Antibody variants against a MIP18 family-like protein

The target is a MIP18 family-like domain-containing protein from Betaproteobacteria. Its binding site consists mostly of loops, with a few helical residues.

Target sequence: MTKEAAAASDRSALDEEQVRDVLRQVIDPEVGRDIVSLGLVYRVEVAPGSLVIEMTMTSPACPMGDMIVDDVHAALARVLPDTIGPDIRLVWEPPWNPSMMDEATKQHFGWTPE

Starting antibody Fv: VH: QVQLQESGPGLVKPSETLSLTCTVSGFSIRVGFWHWVRQAPGKGLEWLGVISSIGYTEYNTPFTSRLTISVDTSKNQFSLKLSSVTAADTAVYYCARQLLGIIDHWGQGTLVTVSS VL: EIVLTQSPDFQSVTPKEKVTITCRASQSVGTYLHWYQQKPDQSPKLLIKHATTLDSGIPSRFSGSGSGTDFTLTINSLEAEDAATYYCQQNFNGQYTFGQGTKLEIK

In silico complex, binder last:
Amino acid sequence: MTKEAAAASDRSALDEEQVRDVLRQVIDPEVGRDIVSLGLVYRVEVAPGSLVIEMTMTSPACPMGDMIVDDVHAALARVLPDTIGPDIRLVWEPPWNPSMMDEATKQHFGWTPE
Amino acid sequence: QVQLQESGPGLVKPSETLSLTCTVSGFSIRVGFWHWVRQAPGKGLEWLGVISSIGYTEYNTPFTSRLTISVDTSKNQFSLKLSSVTAADTAVYYCARQLLGIIDHWGQGTLVTVSS
Amino acid sequence: EIVLTQSPDFQSVTPKEKVTITCRASQSVGTYLHWYQQKPDQSPKLLIKHATTLDSGIPSRFSGSGSGTDFTLTINSLEAEDAATYYCQQNFNGQYTFGQGTKLEIK
Repeated sequence: MTKEAAAASDRSALDEEQVRDVLRQVIDPEVGRDIVSLGLVYRVEVAPGSLVIEMTMTSPACPMGDMIVDDVHAALARVLPDTIGPDIRLVWEPPWNPSMMDEATKQHFGWTPE
Repeated sequence: QVQLQESGPGLVKPSETLSLTCTVSGFSIRVGFWHWVRQAPGKGLEWLGVISSIGYTEYNTPFTSRLTISVDTSKNQFSLKLSSVTAADTAVYYCARQLLGIIDHWGQGTLVTVSS
Repeated sequence: EIVLTQSPDFQSVTPKEKVTITCRASQSVGTYLHWYQQKPDQSPKLLIKHATTLDSGIPSRFSGSGSGTDFTLTINSLEAEDAATYYCQQNFNGQYTFGQGTKLEIK
């Protein structure tokens, strides 16, 4: 066994942008777009042995919240070591609005700031 | 251009089941949330319930024992069944689309009269 | 259960006047409060989303304000086509609740 290969693999812990890339697998069924493109992921905090994600929905009345949180856990479980249990927090402040979507998604829905 | 159209019998006898279908065109029902709202003559809007394309539902609390909303994604339709109707269920019934957290499009509505 | 109470129930108004309609929630709904216009014999139409944001194509004479429990819809210079019933609607708590409506008629 080469200790460099094993150590490099362990030190490939995800950074914030890599976590966001994993989260792009999670589709909001209300909108048919991933939760990152929709601006639903407010904060990703990566620290040694921990991961916190603050995210929201297009409204608190969204009936799919538990399913989406479960999908987040499943997507992360495929790439995180078993020793990291991500802390997924549904938050409602600030309220989500369409300006938080990325540009391609805004164009898809015809949203303009004016 | 999304369009929603309600269809079903305009007359239903008391104690029977009111059944309506909303046909969606210009937009896939696999996206969005799909609502039923009614309005008794001369009265305000009353939310009945909502369904997602995978069948998850929420109902207005007083209707939970009588109301079933269902979706058929292959037909791009969703449906309402309201059991044990009385004259109090006479209303215009609207279907509506929720997108981006907002009910943004409504059908034209269909009057359903509950009468002997 | 969240109850939305609008005021007034009915108002007879003169064109060009400023009209104010209020909506009070029985508990906080944050900014998850939306406004709809329903003209006679028509389906409701979205006016304002998230308390303050005009929907696309809505004239700038309409505006919304408020958060929490107290919300206001304002029509700054009423036009004849604004004769309609106006509803507030919340989607904060897993239920979708409408206010009882405010009917505006032209004098």

All structures and binding effects here are inferred by computation, not observed in experiments. H: and L: mark the antibody's heavy and light chains, each numbered sequentially; unprefixed residues are the target's.

Initially, the heavy chain meets Glu30, Val31, Pro63 and Met64, while the light chain covers Ser59 to Ala61. Each variant is built on and compared with the current lead, which at first is the starting design.

1. Should I expect H:F33K, H:Y56I and L:F92Y to leave binding intact, or change it? They are predicted to change it greatly, for the worse. The original rings cover Glu30, Pro60 and Cys62 to Met64, but the variant cannot be placed reliably. Lysine may be costly in this partly nonpolar spot, though no mutation is isolated.

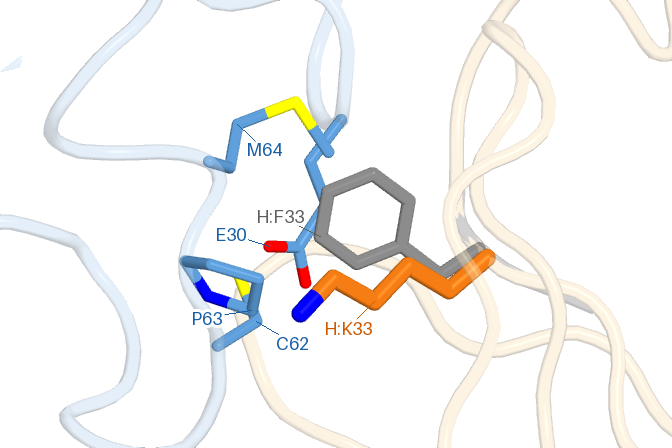
H:F33K, with the old side chain gray, the new one orange, and target Glu30, Cys62, Pro63 and Met64 blue. Throughout, dashed lines are the polar contacts of just the one model drawn; the description keeps to bonds found in a majority of the models.

2. Is this binder improved by H:E58L with L:F92G? It appears so, by a large predicted margin, and this becomes the current lead. H:Leu58 grazes Ala61 and Pro63, L:Gly92 gives up close contact with Pro60, and L:Asn91 loses its backbone hydrogen bond to Ala61. These contacts do not explain the gain, although removing a charge beside nonpolar Pro63 may help.

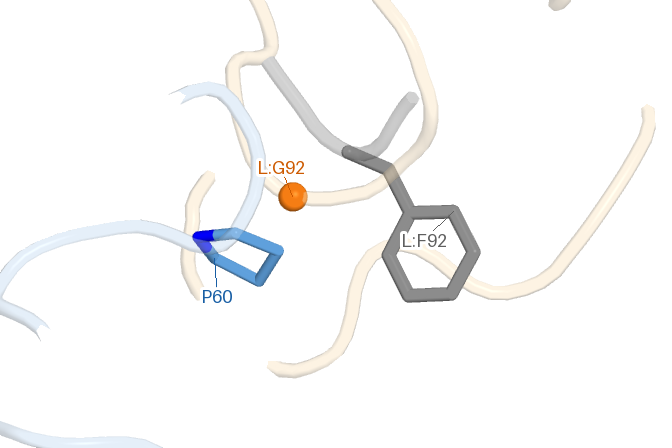
L:F92G beside target Pro60.

3. Where does the H:R30Q, L:G94D variant stand relative to the current lead? Ahead in predicted binding, so both mutations carry forward. Each only brushes the target, H:Gln30 at Pro29 and L:Asp94 at Pro60 and Ala61. However, H:Leu58 now rests against Ala61 and L:Asn93 gains a backbone hydrogen bond to it, suggesting an indirect benefit.

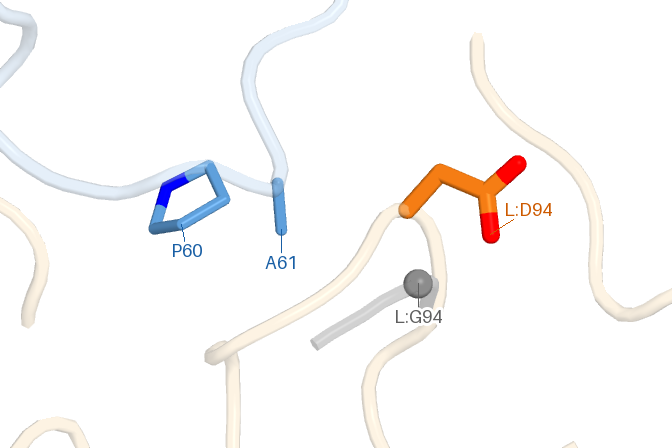
L:G94D beside target Pro60 and Ala61.

4. What's the binding verdict on H:F33R with H:T57V? Unfavorable: much weaker predicted binding. Arginine forms a salt bridge with Glu30 and bonds to the Ala61 backbone, but loses phenylalanine's contact with Met64. H:Leu100 also loses its backbone bond to Glu30, and H:Val57 no longer grazes Pro63. The salt bridge may not repay the disturbance around it.

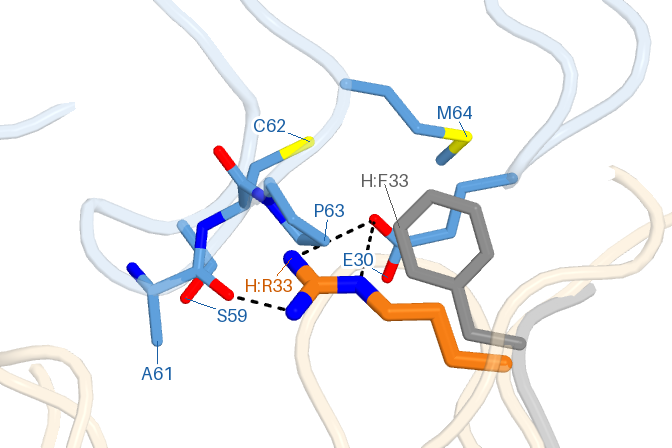
H:F33R among target Glu30, Ala61, Pro63 and Met64.

5. Does binding rise after H:V31I and H:F33S? No, it is predicted to stay about flat, and neither is kept. H:Ile31 retains contact with Val31 but not Gly32. H:Ser33 gives up the ring's contacts with Cys62 to Met64 and hydrogen-bonds to Glu30, so a small polar residue may compensate for the lost packing.

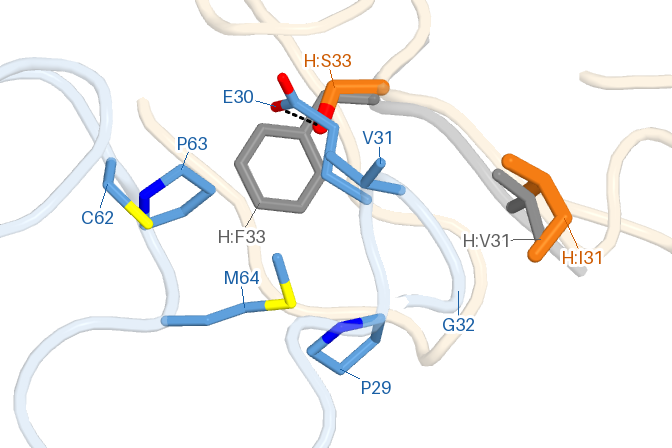
H:F33S and H:V31I with target Pro29 to Gly32 and Cys62 to Met64.

6. Is the H:Y56F, L:N91Q variant a weaker or stronger partner for the target? Weaker, the prediction suggests. H:Phe56 keeps tyrosine's contacts with Pro63, Met64 and Met67, and L:Gln91 still bonds to Ser59. Elsewhere, H:Val31 loses Gly32 and L:His50 loses Trp96, so the longer amide or the missing hydroxyl may shift the fit.

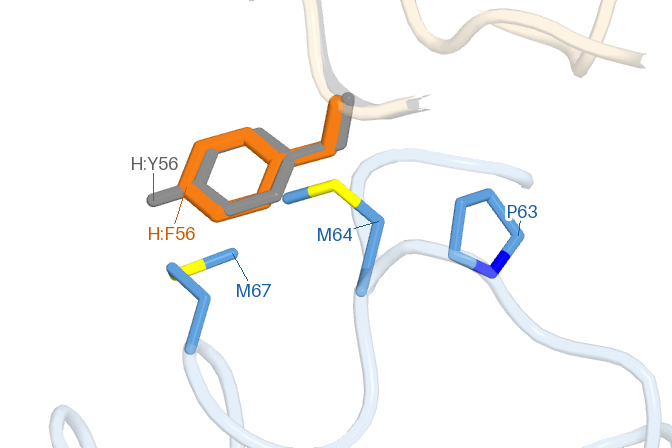
H:Y56F beside target Pro63, Met64 and Met67.

7. Should I expect L:Y32V and L:G92N to preserve binding, or change it? Expect a large change for the worse. L:Tyr32 lies across Ser59, Pro60 and Pro95 and hydrogen-bonds to the Trp96 backbone; valine, short and lacking a hydroxyl, keeps only Pro60. L:Asn92 remains as peripheral as glycine, making the lost tyrosine the likelier cause.

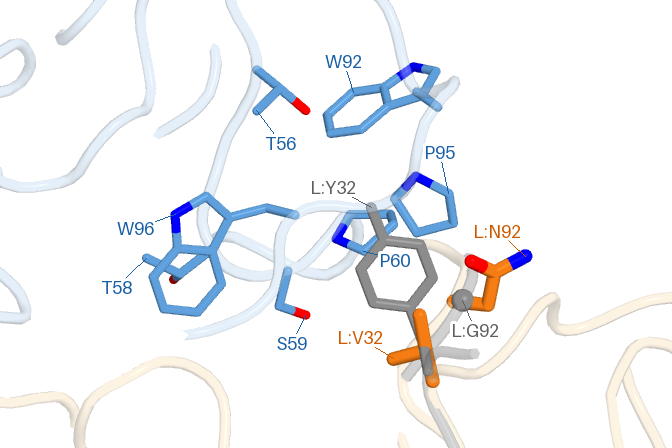
L:Y32V and L:G92N with target Ser59, Pro60, Pro95 and Trp96.

8. Is this binder improved by H:F33R with H:T57L? It appears not; predicted binding worsens sharply. The ring spanning Glu30 and Cys62 to Met64 is gone, and no dependable structure emerges. Because H:Thr57 hardly reaches Pro63, suspicion falls mainly on the long, charged arginine, as in variant 4.

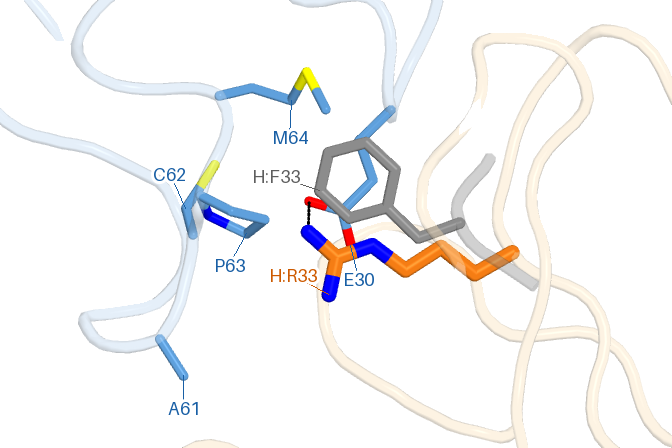
H:F33R with target Glu30 and Ala61 to Met64.

9. Where does the H:L99F, L:N91L, L:Y96K variant stand against the current lead? Behind it in modelled binding. H:Phe99 fits more closely against Val31 and Phe109, and L:Leu91 bonds to Ser59 through its backbone. Lysine, however, abandons L:Tyr96's packing and hydrogen bond at Ala61, which may outweigh the added nonpolar contact.

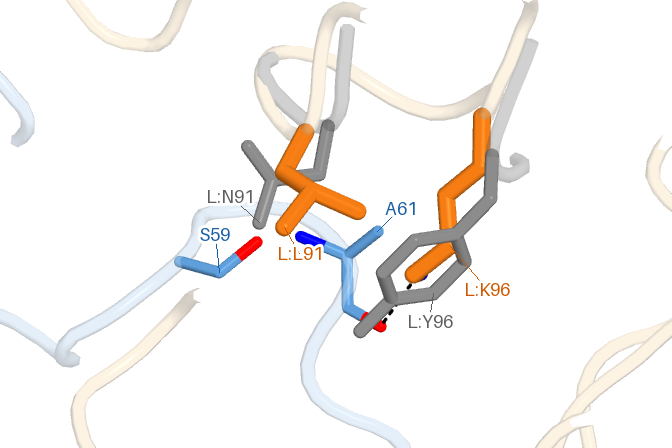
L:N91L and L:Y96K beside target Ser59 and Ala61.

10. What's the binding verdict on H:L100D, H:G101L and L:Y96F? Unfavorable: far weaker computed binding, with no trustworthy placement. In the current lead, both heavy-chain backbones bond to Glu30, and H:Leu100 nestles among Val31, Trp96, Met101 and Phe109. Aspartate plausibly brings charge into that hydrophobic patch and repels Glu30. H:Leu101 may crowd the loop, and L:Phe96 lacks a hydroxyl for Ala61.

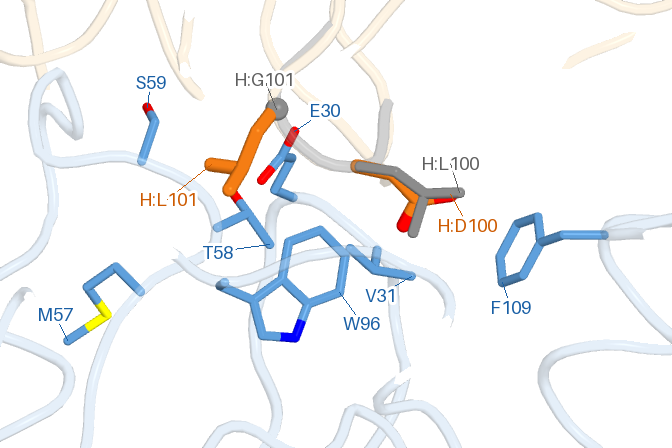
H:L100D and H:G101L laid onto the earlier design's pose, with target Glu30, Val31, Trp96 and Phe109.

11. Does binding rise after H:G101P and L:T53Y? No, it is predicted to fall steeply. Proline touches Thr58, Ser59 and Trp96, but has no backbone NH to replace glycine's bond to Glu30. H:Leu100 also loses Trp96, and L:Tyr32 loses Pro95. These losses probably outweigh L:Tyr53 extending its reach from Trp111 to Pro113.

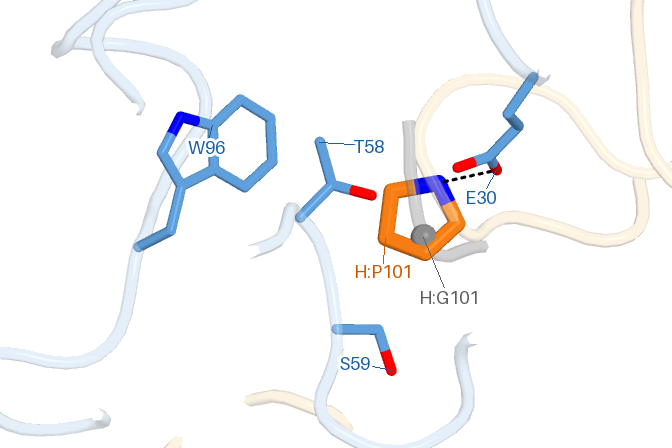
H:G101P with target Glu30, Thr58, Ser59 and Trp96.

12. Is the H:S52T, L:Y32L variant a weaker or stronger partner? Much weaker, as modelled. H:Thr52 adds Pro63 to its Met64 contact, but L:Leu32 retains only Ser59, losing Pro60, Pro95 and the bond to Trp96. Together with variant 7, this suggests that hydrophobicity alone cannot replace tyrosine's broad ring and hydroxyl.

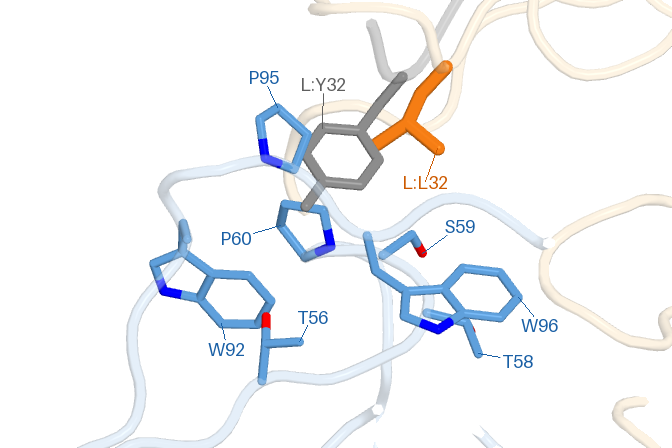
L:Y32L with target Ser59, Pro60, Pro95 and Trp96.

13. Should I expect H:L99I, H:L100K and L:Y96N to leave binding intact, or change it? Expect it to become far worse. The new contacts are too uncertain to describe. As with aspartate earlier, a charge probably suits H:Leu100's hydrophobic surroundings poorly, though replacing L:Tyr96 at Ala61 may also contribute.

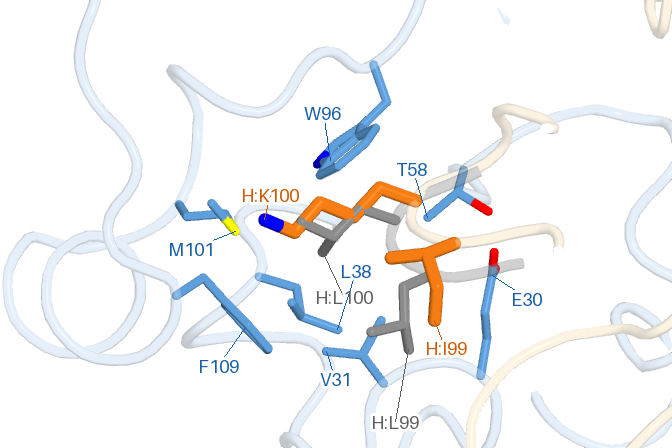
H:L100K and H:L99I with target Val31, Trp96, Met101 and Phe109.

14. Is this binder improved by H:V31G with H:I102V? It appears not; predicted binding hardly changes, and the current lead stays. H:Gly31 gives up valine's packing against Val31 and Gly32, while H:Val102 skims Glu30 as isoleucine does. Neither side chain seems to bear much of the interface.

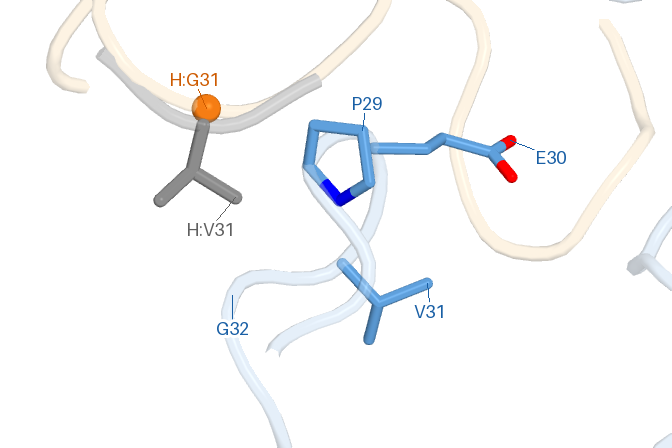
H:V31G beside target Pro29 to Gly32.

15. Where does the H:I102V, L:N93G, L:Q95Y variant stand relative to the current lead? Ahead in predicted binding, and all three carry forward. Their own contacts are unchanged, including the backbone bond from L:Gly93 to Ala61. Nearby, L:Asn91 regains its Ala61 backbone bond and H:Val50 meets Pro63, while H:Ser52 loses Met64 and H:Leu58 loses Ala61. Glycine's flexibility may let the light-chain loop settle better, but its effect is not isolated.

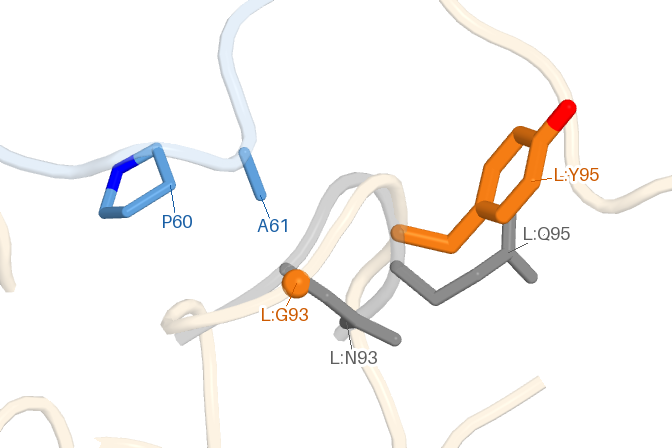
L:N93G and L:Q95Y beside target Pro60 and Ala61.

16. What's the binding verdict on H:Q98K with L:T31S? Unfavorable: much weaker binding is predicted. Despite its complementary charge, lysine loses glutamine's hydrogen bond to Glu30 and bonds to Ser59 instead. The smaller L:Ser31 nearly loses Pro95, and H:Leu99 leaves Phe109. Around Glu30, bonding geometry may matter more than charge.

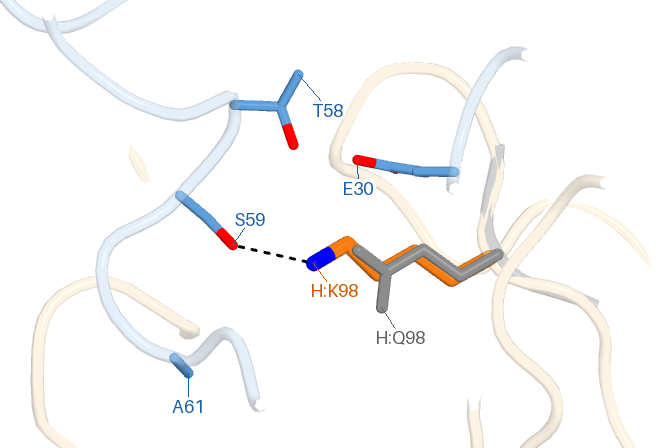
H:Q98K with target Glu30, Thr58, Ser59 and Ala61.

17. Does binding rise after H:V31L and H:G101N? No, computed binding falls. H:Asn101 keeps the backbone bond to Glu30 and adds bonds to Thr58 and Ser59. Yet H:Gln98 fits less snugly against Glu30, H:Gly32 loses its bond to Pro29, and H:Leu31 holds only Val31. Making room for a side chain in place of H:Gly101 may unsettle its neighbors.

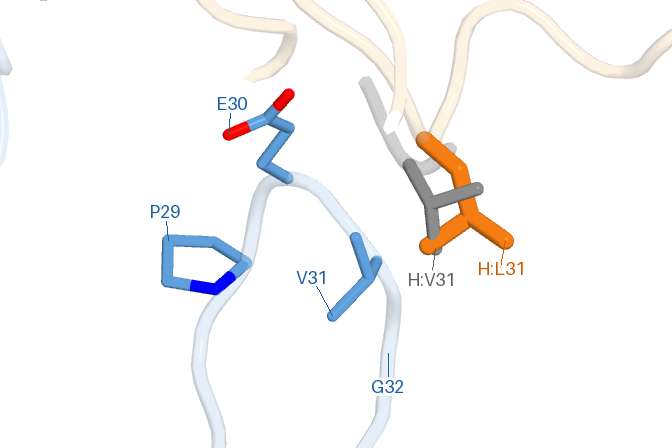
H:V31L beside target Pro29 to Gly32.

18. Is the H:Y56K, L:G92F variant a weaker or stronger partner? Apparently neither, by prediction, so the current lead stays. H:Lys56 loses Met67 but keeps Pro63 and Met64, presumably through its hydrocarbon stem. L:Phe92 gains packing against Pro60 and Trp92. The effects may cancel, but the result cautions against crediting L:F92G alone for variant 2.

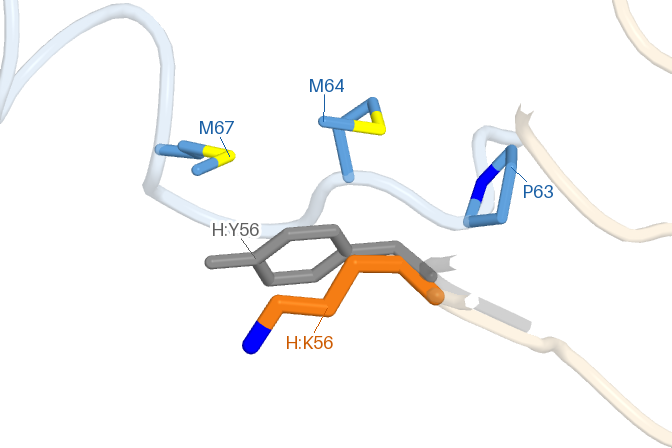
H:Y56K beside target Pro63, Met64 and Met67.

The best design overall is variant 15, carrying H:R30Q, H:E58L, H:I102V, L:F92G, L:N93G, L:G94D and L:Q95Y. Its interface is confidently modelled, and it is predicted to bind far better than the start.

Final sequence: VH: QVQLQESGPGLVKPSETLSLTCTVSGFSIQVGFWHWVRQAPGKGLEWLGVISSIGYTLYNTPFTSRLTISVDTSKNQFSLKLSSVTAADTAVYYCARQLLGVIDHWGQGTLVTVSS VL: EIVLTQSPDFQSVTPKEKVTITCRASQSVGTYLHWYQQKPDQSPKLLIKHATTLDSGIPSRFSGSGSGTDFTLTINSLEAEDAATYYCQQNGGDYYTFGQGTKLEIK

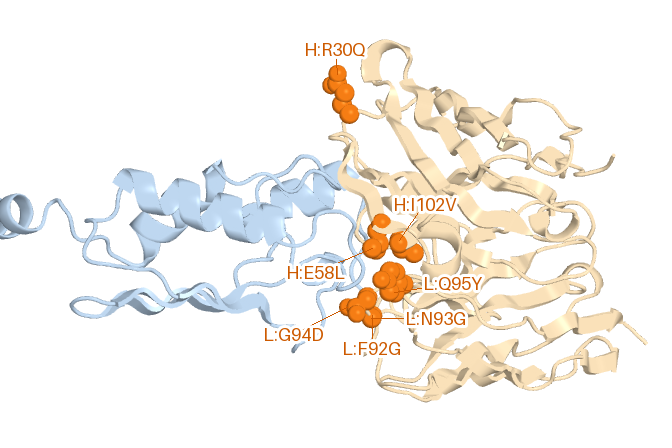
The final complex, with the target pale blue, the binder pale orange and side chains that differ from the start as orange spheres.

The predictions favor a binder that surrounds Glu30 with neutral hydrogen-bond partners: H:Gln98 and the backbones of H:Gly32, H:Leu100 and H:Gly101. They favor hydrophobic H:Leu100 against Val31, Trp96, Met101 and Phe109, and the rings and hydroxyls of L:Tyr32 and L:Tyr96 along Ser59 to Ala61. Gains accompany nonpolar H:Leu58 near Pro63 and a light-chain loop whose backbone bonds to Ala61, although grouped mutations leave individual credit uncertain.

H:Val31 appears tolerant, and H:Phe33 can apparently give way to serine. The predictions argue against long positive side chains replacing H:Phe33 or H:Gln98, either charge replacing H:Leu100, larger residues replacing H:Gly101, and aliphatic substitutes for L:Tyr32.